Interviewer: The target is copper-exporting P-type ATPase A from Enterobacterales: MKKRILLLLALVLIAPRLWAENQKVTIDIKAMTCSLCVISINKALRSTDGVIKAKASLKTHQAEVIVPEGFDNQLLLTAISRTGYSGEIQGVVPAP

The starting antibody Fv, with heavy (HC) and light (LC) chains each numbered sequentially, is: VH: QVQLVQSGAEVKKPGSSVKVSCKASGGTFRNSIISWVRQAPGQGLEYLGEVFPRNDFKNYNKKFKGRVTITADKSTSTAYMELSSLRSEDTAVYYCARVDLSPEDGDETIDYWGQGTMVTVSS VL: DVVMTQSPLSLPVTLGQPASISCRSSQSVEDEDGNNLLNWFQQRPGQSPRRLIYKASNRDSGVPDRFSGSGSGTDFTLKISRVEAEDVGVYYCMQNLYYSTTFGQGTKLEIK

Designer: All structures and binding effects here are predicted by computation, not measured in a laboratory.

Interviewer: What does HC N55Y+F57W do in CDR-H2?

Designer: It brings a large predicted loss. In the starting design, HC N55 hydrogen-bonds to target S40 and the T83 backbone, while HC F57 lies against target S40, K43, A44, R82 and T83. The mutant cannot be placed reliably, so crowding by the bigger rings is only a guess.

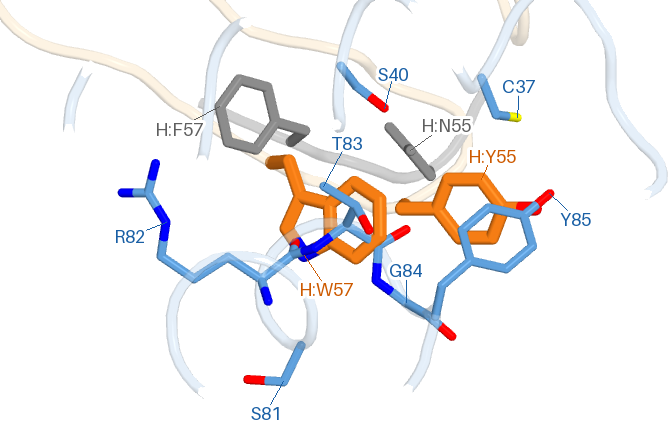
HC N55Y+F57W is overlaid on the earlier pose near target S40, R82 and T83, with old side chains gray, new ones orange and target residues blue. Throughout, dashed lines are the polar contacts of just the one model drawn; the text counts only contacts that most of the models share.

Interviewer: And HC N59Y + LC L97Y?

Designer: Predicted binding is essentially unchanged, so the starting design remains the incumbent. LC Y97 meets target R46 more fully than leucine does, but HC Y59 gives up a hydrogen bond to target S47. The effects may cancel.

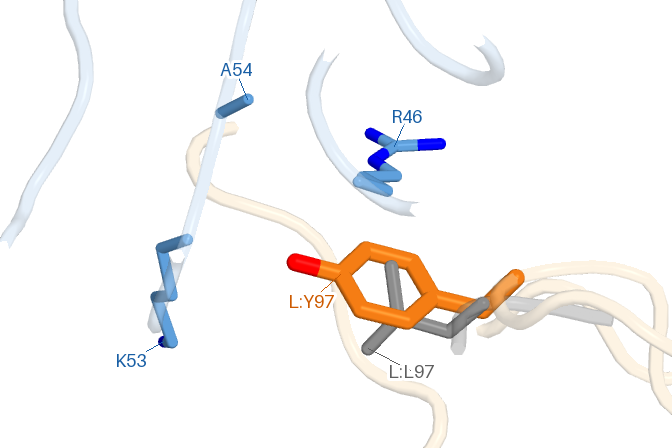
LC L97Y is shown with target R46, K53 and A54.

Interviewer: How does HC R54F+D105T fare?

Designer: It gives a predicted gain and becomes the incumbent. HC R54 touches only target C34, whereas phenylalanine also covers L36 and C37, a nonpolar patch that plausibly prefers a ring to a charge. In CDR-H3, HC T105 grazes target S35, and the HC E104 backbone gains a hydrogen bond to that serine. Either replacement could be responsible.

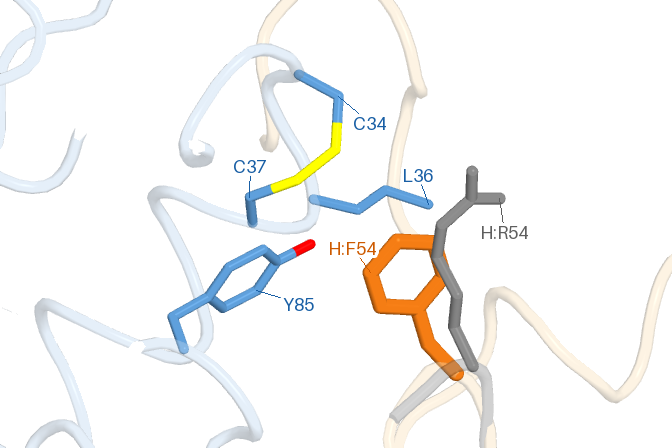
HC R54F appears with target C34, L36 and C37.

Interviewer: What about HC F57V+N59R?

Designer: The predicted loss is large. The smaller HC V57 no longer reaches target R82, which also loses its hydrogen bond to the HC K58 backbone. HC R59 rests against target S47 without asparagine's hydrogen bond.

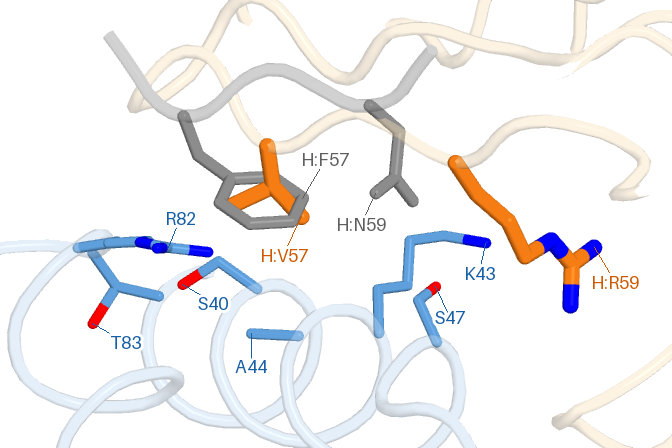
HC F57V+N59R is shown with target K43, S47, R82 and T83.

Interviewer: And HC E50W+E108Y?

Designer: A large predicted loss follows, with no dependable binding geometry. Tryptophan cannot reproduce the salt bridge from HC E50 to target K43, which may explain it. HC E108 has no stable target contact, though its replacement could also contribute.

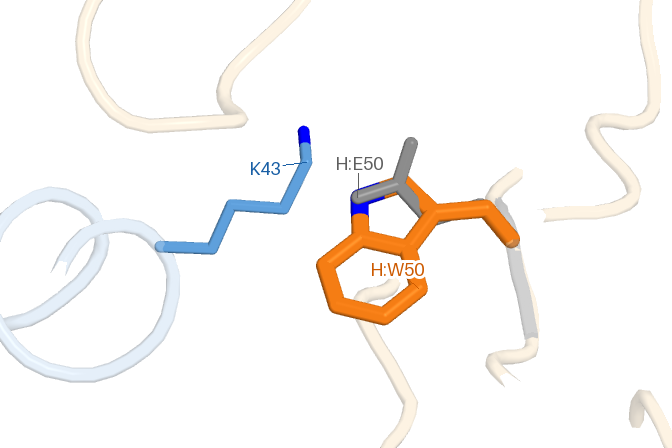
HC E50W is overlaid on the earlier pose beside target K43.

Interviewer: What happens with HC K58T+E104D + LC Y99G?

Designer: This mutant is a predicted gain, and all three replacements carry forward. HC T58 and HC D104 keep the backbone hydrogen bonds to target R82 and S35, respectively. LC G99 loses a backbone bond to target R46 and only skims K43, R46 and S47. These contacts do not explain the gain.

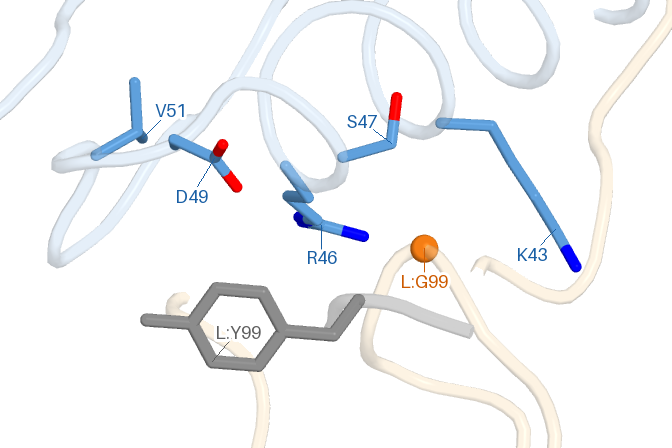
LC Y99G appears with target K43, R46 and S47.

Interviewer: And HC I33V+S102N?

Designer: Another predicted gain makes this the incumbent. HC position 33 has no lasting target contact before or after, and HC N102 merely begins to brush target L36. Elsewhere, LC Y98 settles against target R46 and K53, and LC G99 forms a backbone-to-backbone hydrogen bond with target R46. The benefit may therefore be indirect.

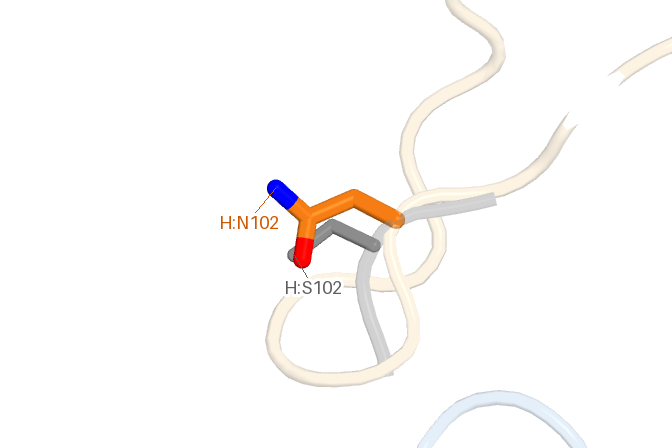
HC S102N is shown with no target residue near enough to draw.

Interviewer: What comes of HC F57L + LC E32D?

Designer: The result is a predicted loss. HC L57 touches the same target residues as the ring, though perhaps less snugly. In CDR-L1, the shorter LC D32 switches its salt bridge from target R46 to K53, and LC L97 also leaves target R46. The two effects cannot be separated.

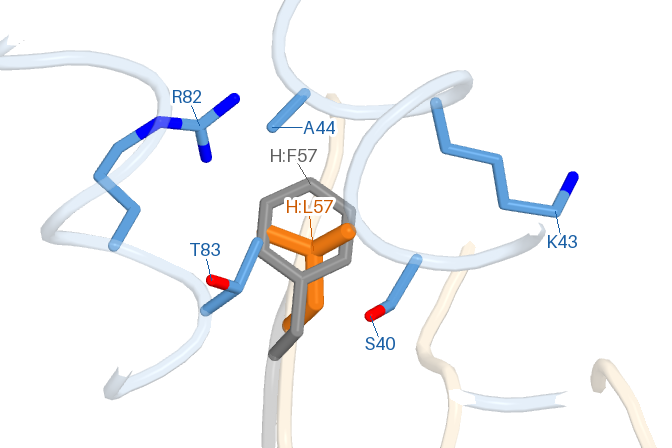
HC F57L appears with target S40, K43, A44, R82 and T83.

Interviewer: And LC A56G+Y98F?

Designer: The prediction stays about level, so neither is kept. LC position 56 makes no stable target contact either way. LC Y98 leans on target R46, I52 and K53 and hydrogen-bonds to the A54 backbone, while phenylalanine retains only I52. The tyrosine's hydroxyl thus seems dispensable.

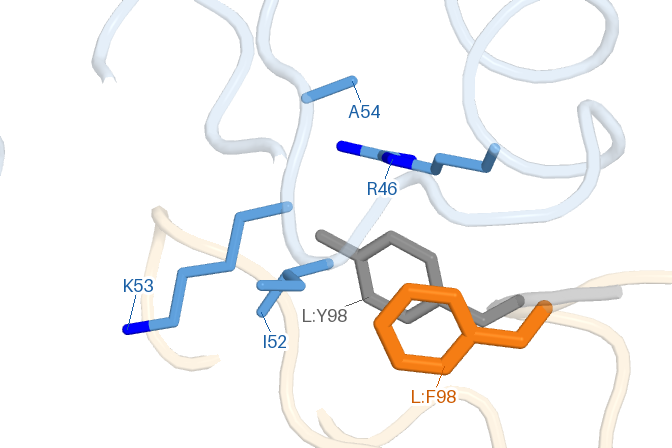
LC Y98F is shown with target R46, I52, K53 and A54.

Interviewer: How about HC F52K+F57E?

Designer: It produces a large predicted loss, and the mutant's placement is uncertain. HC F52 normally covers target I39, S40 and K43, adjoining the surface under HC F57. Burying charges in place of both rings probably costs packing as well as favorable contact with water.

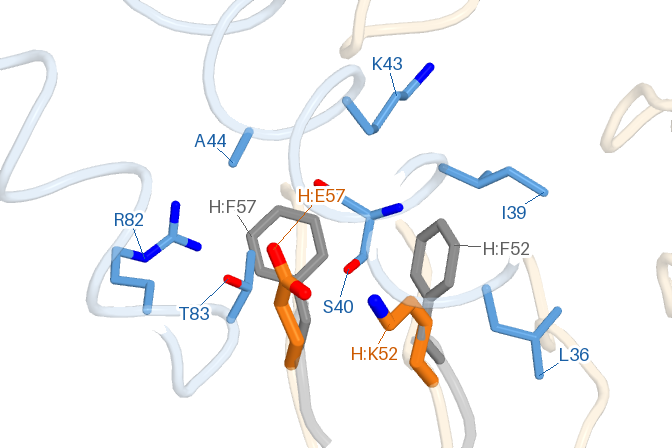
HC F52K+F57E is overlaid on the earlier pose near target I39, S40, K43 and T83.

Interviewer: What does HC N31V + LC Y98E do?

Designer: It comes out as a predicted loss. HC V31 touches target L36 just as asparagine does. LC E98, however, trades the tyrosine's contacts for a glancing one with target R46, and LC G99 loses its backbone bond to target S47. An acid seems a poor substitute for the ring, despite the positive charges nearby.

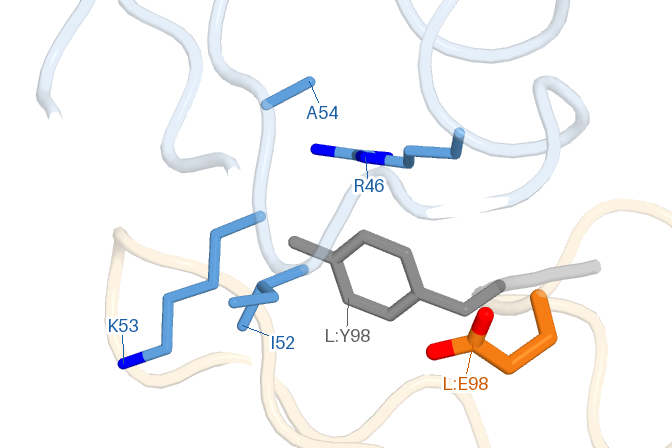
LC Y98E appears with target R46, I52 and K53.

Interviewer: And HC F57E+P103L + LC Y98D?

Designer: A large loss is predicted, with no trustworthy model of the complex. HC P103 only grazes target S35 and L36, so the likelier cause is exchanging two well-packed rings, HC F57 and LC Y98, for acids.

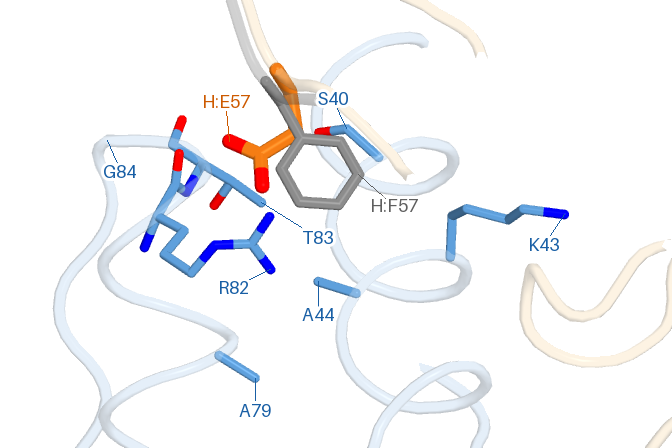
HC F57E is overlaid on the earlier pose near target K43, A44, R82 and T83.

Interviewer: How does HC F57N+N59W+T105Q fare?

Designer: It suffers a large predicted loss. HC N57 keeps only target T83, and HC Q105 loses a faint contact with target S35. HC W59 exchanges the hydrogen bond to target S47 for one to the K43 backbone and lies against both, apparently without compensating.

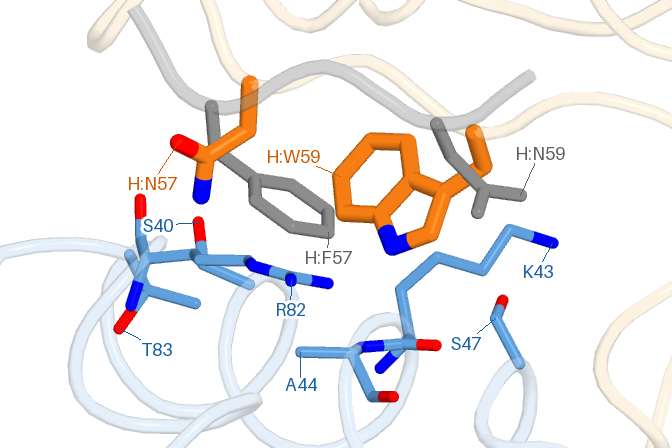
HC F57N+N59W is shown with target K43, S47 and T83.

Interviewer: What about HC F52Q + LC G99S?

Designer: Here too the predicted loss is large. HC Q52 retains target S40 but lets go of I39 and K43, whose hydrocarbon portions probably suit a ring better. LC S99 touches target S47 but lacks glycine's backbone hydrogen bonds to R46 and S47.

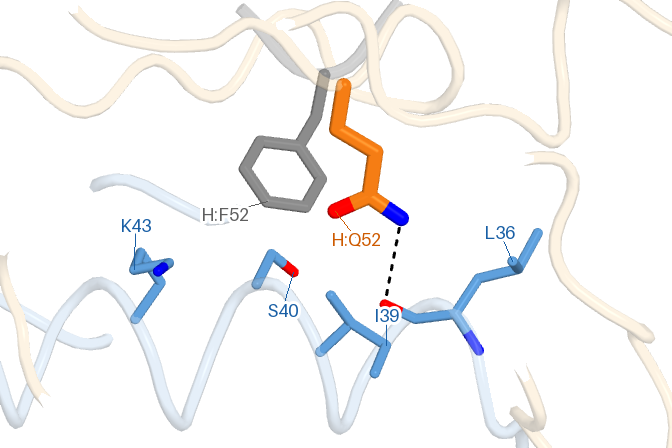
HC F52Q appears with target I39, S40 and K43.

Interviewer: And HC N59Y+G106V + LC E32Y?

Designer: That gives a predicted loss. LC Y32 spreads over target K53, A54, K55, E64 and I66 and hydrogen-bonds to E64, but forfeits the salt bridge to R46. HC Y59 swaps its hydrogen bond to target S47 for packing, and HC V106 loses light contacts with target S35 and I39. Broader contact apparently does not repay the missing polar bonds.

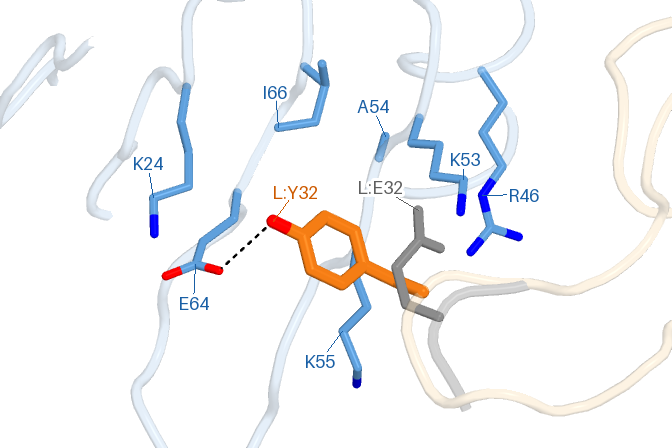
LC E32Y is shown with target R46, K55, E64 and I66.

Interviewer: What happens with HC D111E + LC Y98W?

Designer: Predicted binding hardly moves, and the incumbent stays. Neither acid at HC position 111 engages the target steadily. LC W98 keeps target R46 and I52 while dropping K53 and the A54 bond, suggesting that various aromatic rings serve here.

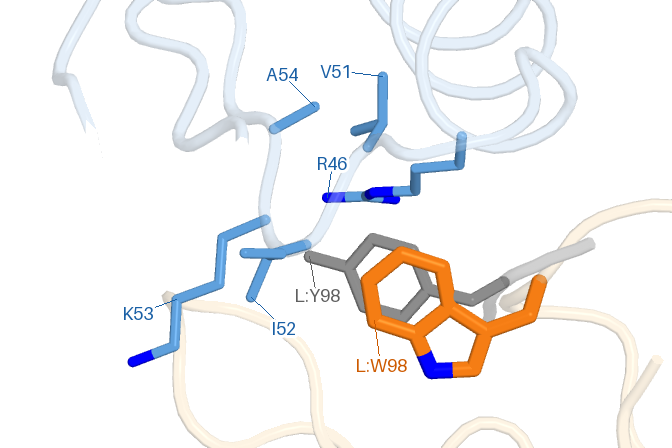
LC Y98W appears with target R46, I52, K53 and A54.

Interviewer: And HC P103V + LC E32F?

Designer: This mutant shows a predicted loss. HC V103 gains a backbone hydrogen bond with target S35, and LC F32 covers the same surface that tyrosine does. Yet the salt bridge to target R46 again disappears, and LC Y98 slips off target R46 and K53, which may outweigh the additions.

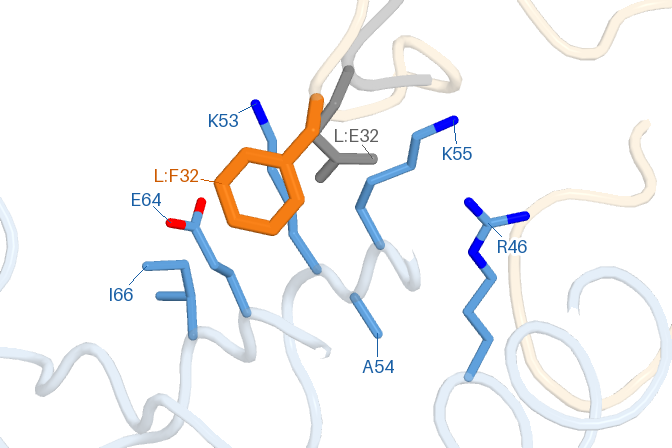
LC E32F is shown with target R46, K53, K55 and I66.

Interviewer: What does HC F52V+F57R + LC E32D do?

Designer: It leads to a large predicted loss, and its contacts cannot be assigned reliably. Two CDR-H2 rings are gone, HC R57 may be repelled by target K43 and R82, and LC D32 may be too short to reach target R46.

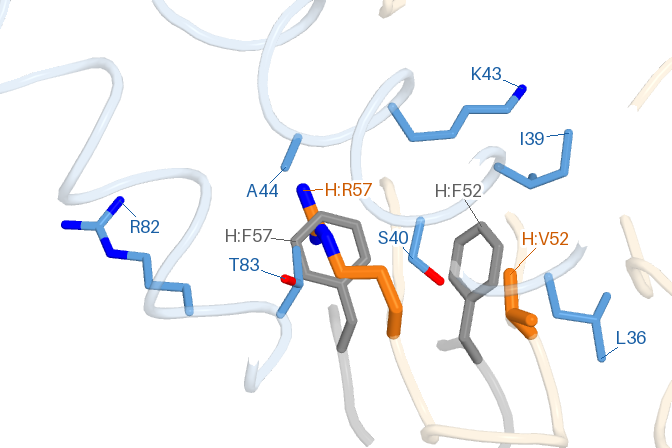
HC F52V+F57R appears with target I39, K43, R82 and T83.

Interviewer: Which design comes out best overall?

Designer: The incumbent, carrying HC I33V+R54F+K58T+S102N+E104D+D105T + LC Y99G, shows a large predicted gain over the start and a confidently modelled interface. Its sequence is: VH: QVQLVQSGAEVKKPGSSVKVSCKASGGTFRNSVISWVRQAPGQGLEYLGEVFPFNDFTNYNKKFKGRVTITADKSTSTAYMELSSLRSEDTAVYYCARVDLNPDTGDETIDYWGQGTMVTVSS VL: DVVMTQSPLSLPVTLGQPASISCRSSQSVEDEDGNNLLNWFQQRPGQSPRRLIYKASNRDSGVPDRFSGSGSGTDFTLKISRVEAEDVGVYYCMQNLYGSTTFGQGTKLEIK

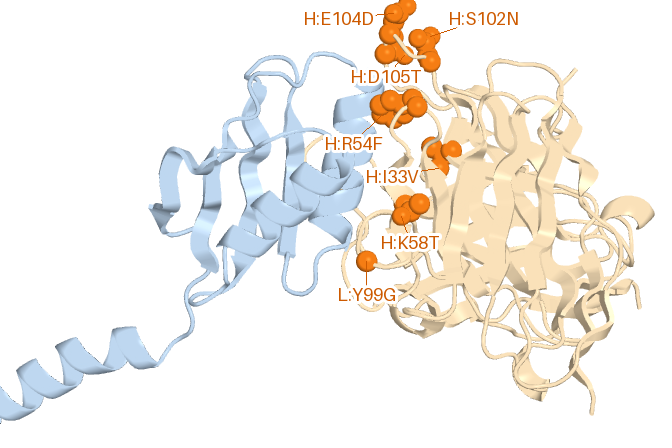
The whole final complex shows the target in pale blue and the binder in pale orange, with side chains that differ from the start as orange spheres.

Interviewer: What does this target want from a binder?

Designer: The replacements come in groups, so preferences at single positions are inferences. The predictions favor phenylalanines in CDR-H2 against the target's helices: HC F54 on target L36 and C37, HC F52 on target I39, S40 and K43, and HC F57 reaching across to target R82 and T83. Around them, they favor small hydrogen-bonding side chains, HC N55 for target S40 and T83 and HC N59 for target S47.

Complementary charges pair HC E50 with target K43, HC K62 with target D49, LC E32 with target R46, and LC D33 with target K55. In CDR-L3, the predictions favor an aromatic at LC position 98 and glycine at LC position 99, whose backbone bonds to target R46 and S47.

They disfavor smaller or charged residues at HC positions 52 and 57, acids at LC position 98, and shortening LC E32 or trading its salt bridge for a ring, even one that touches more of the target.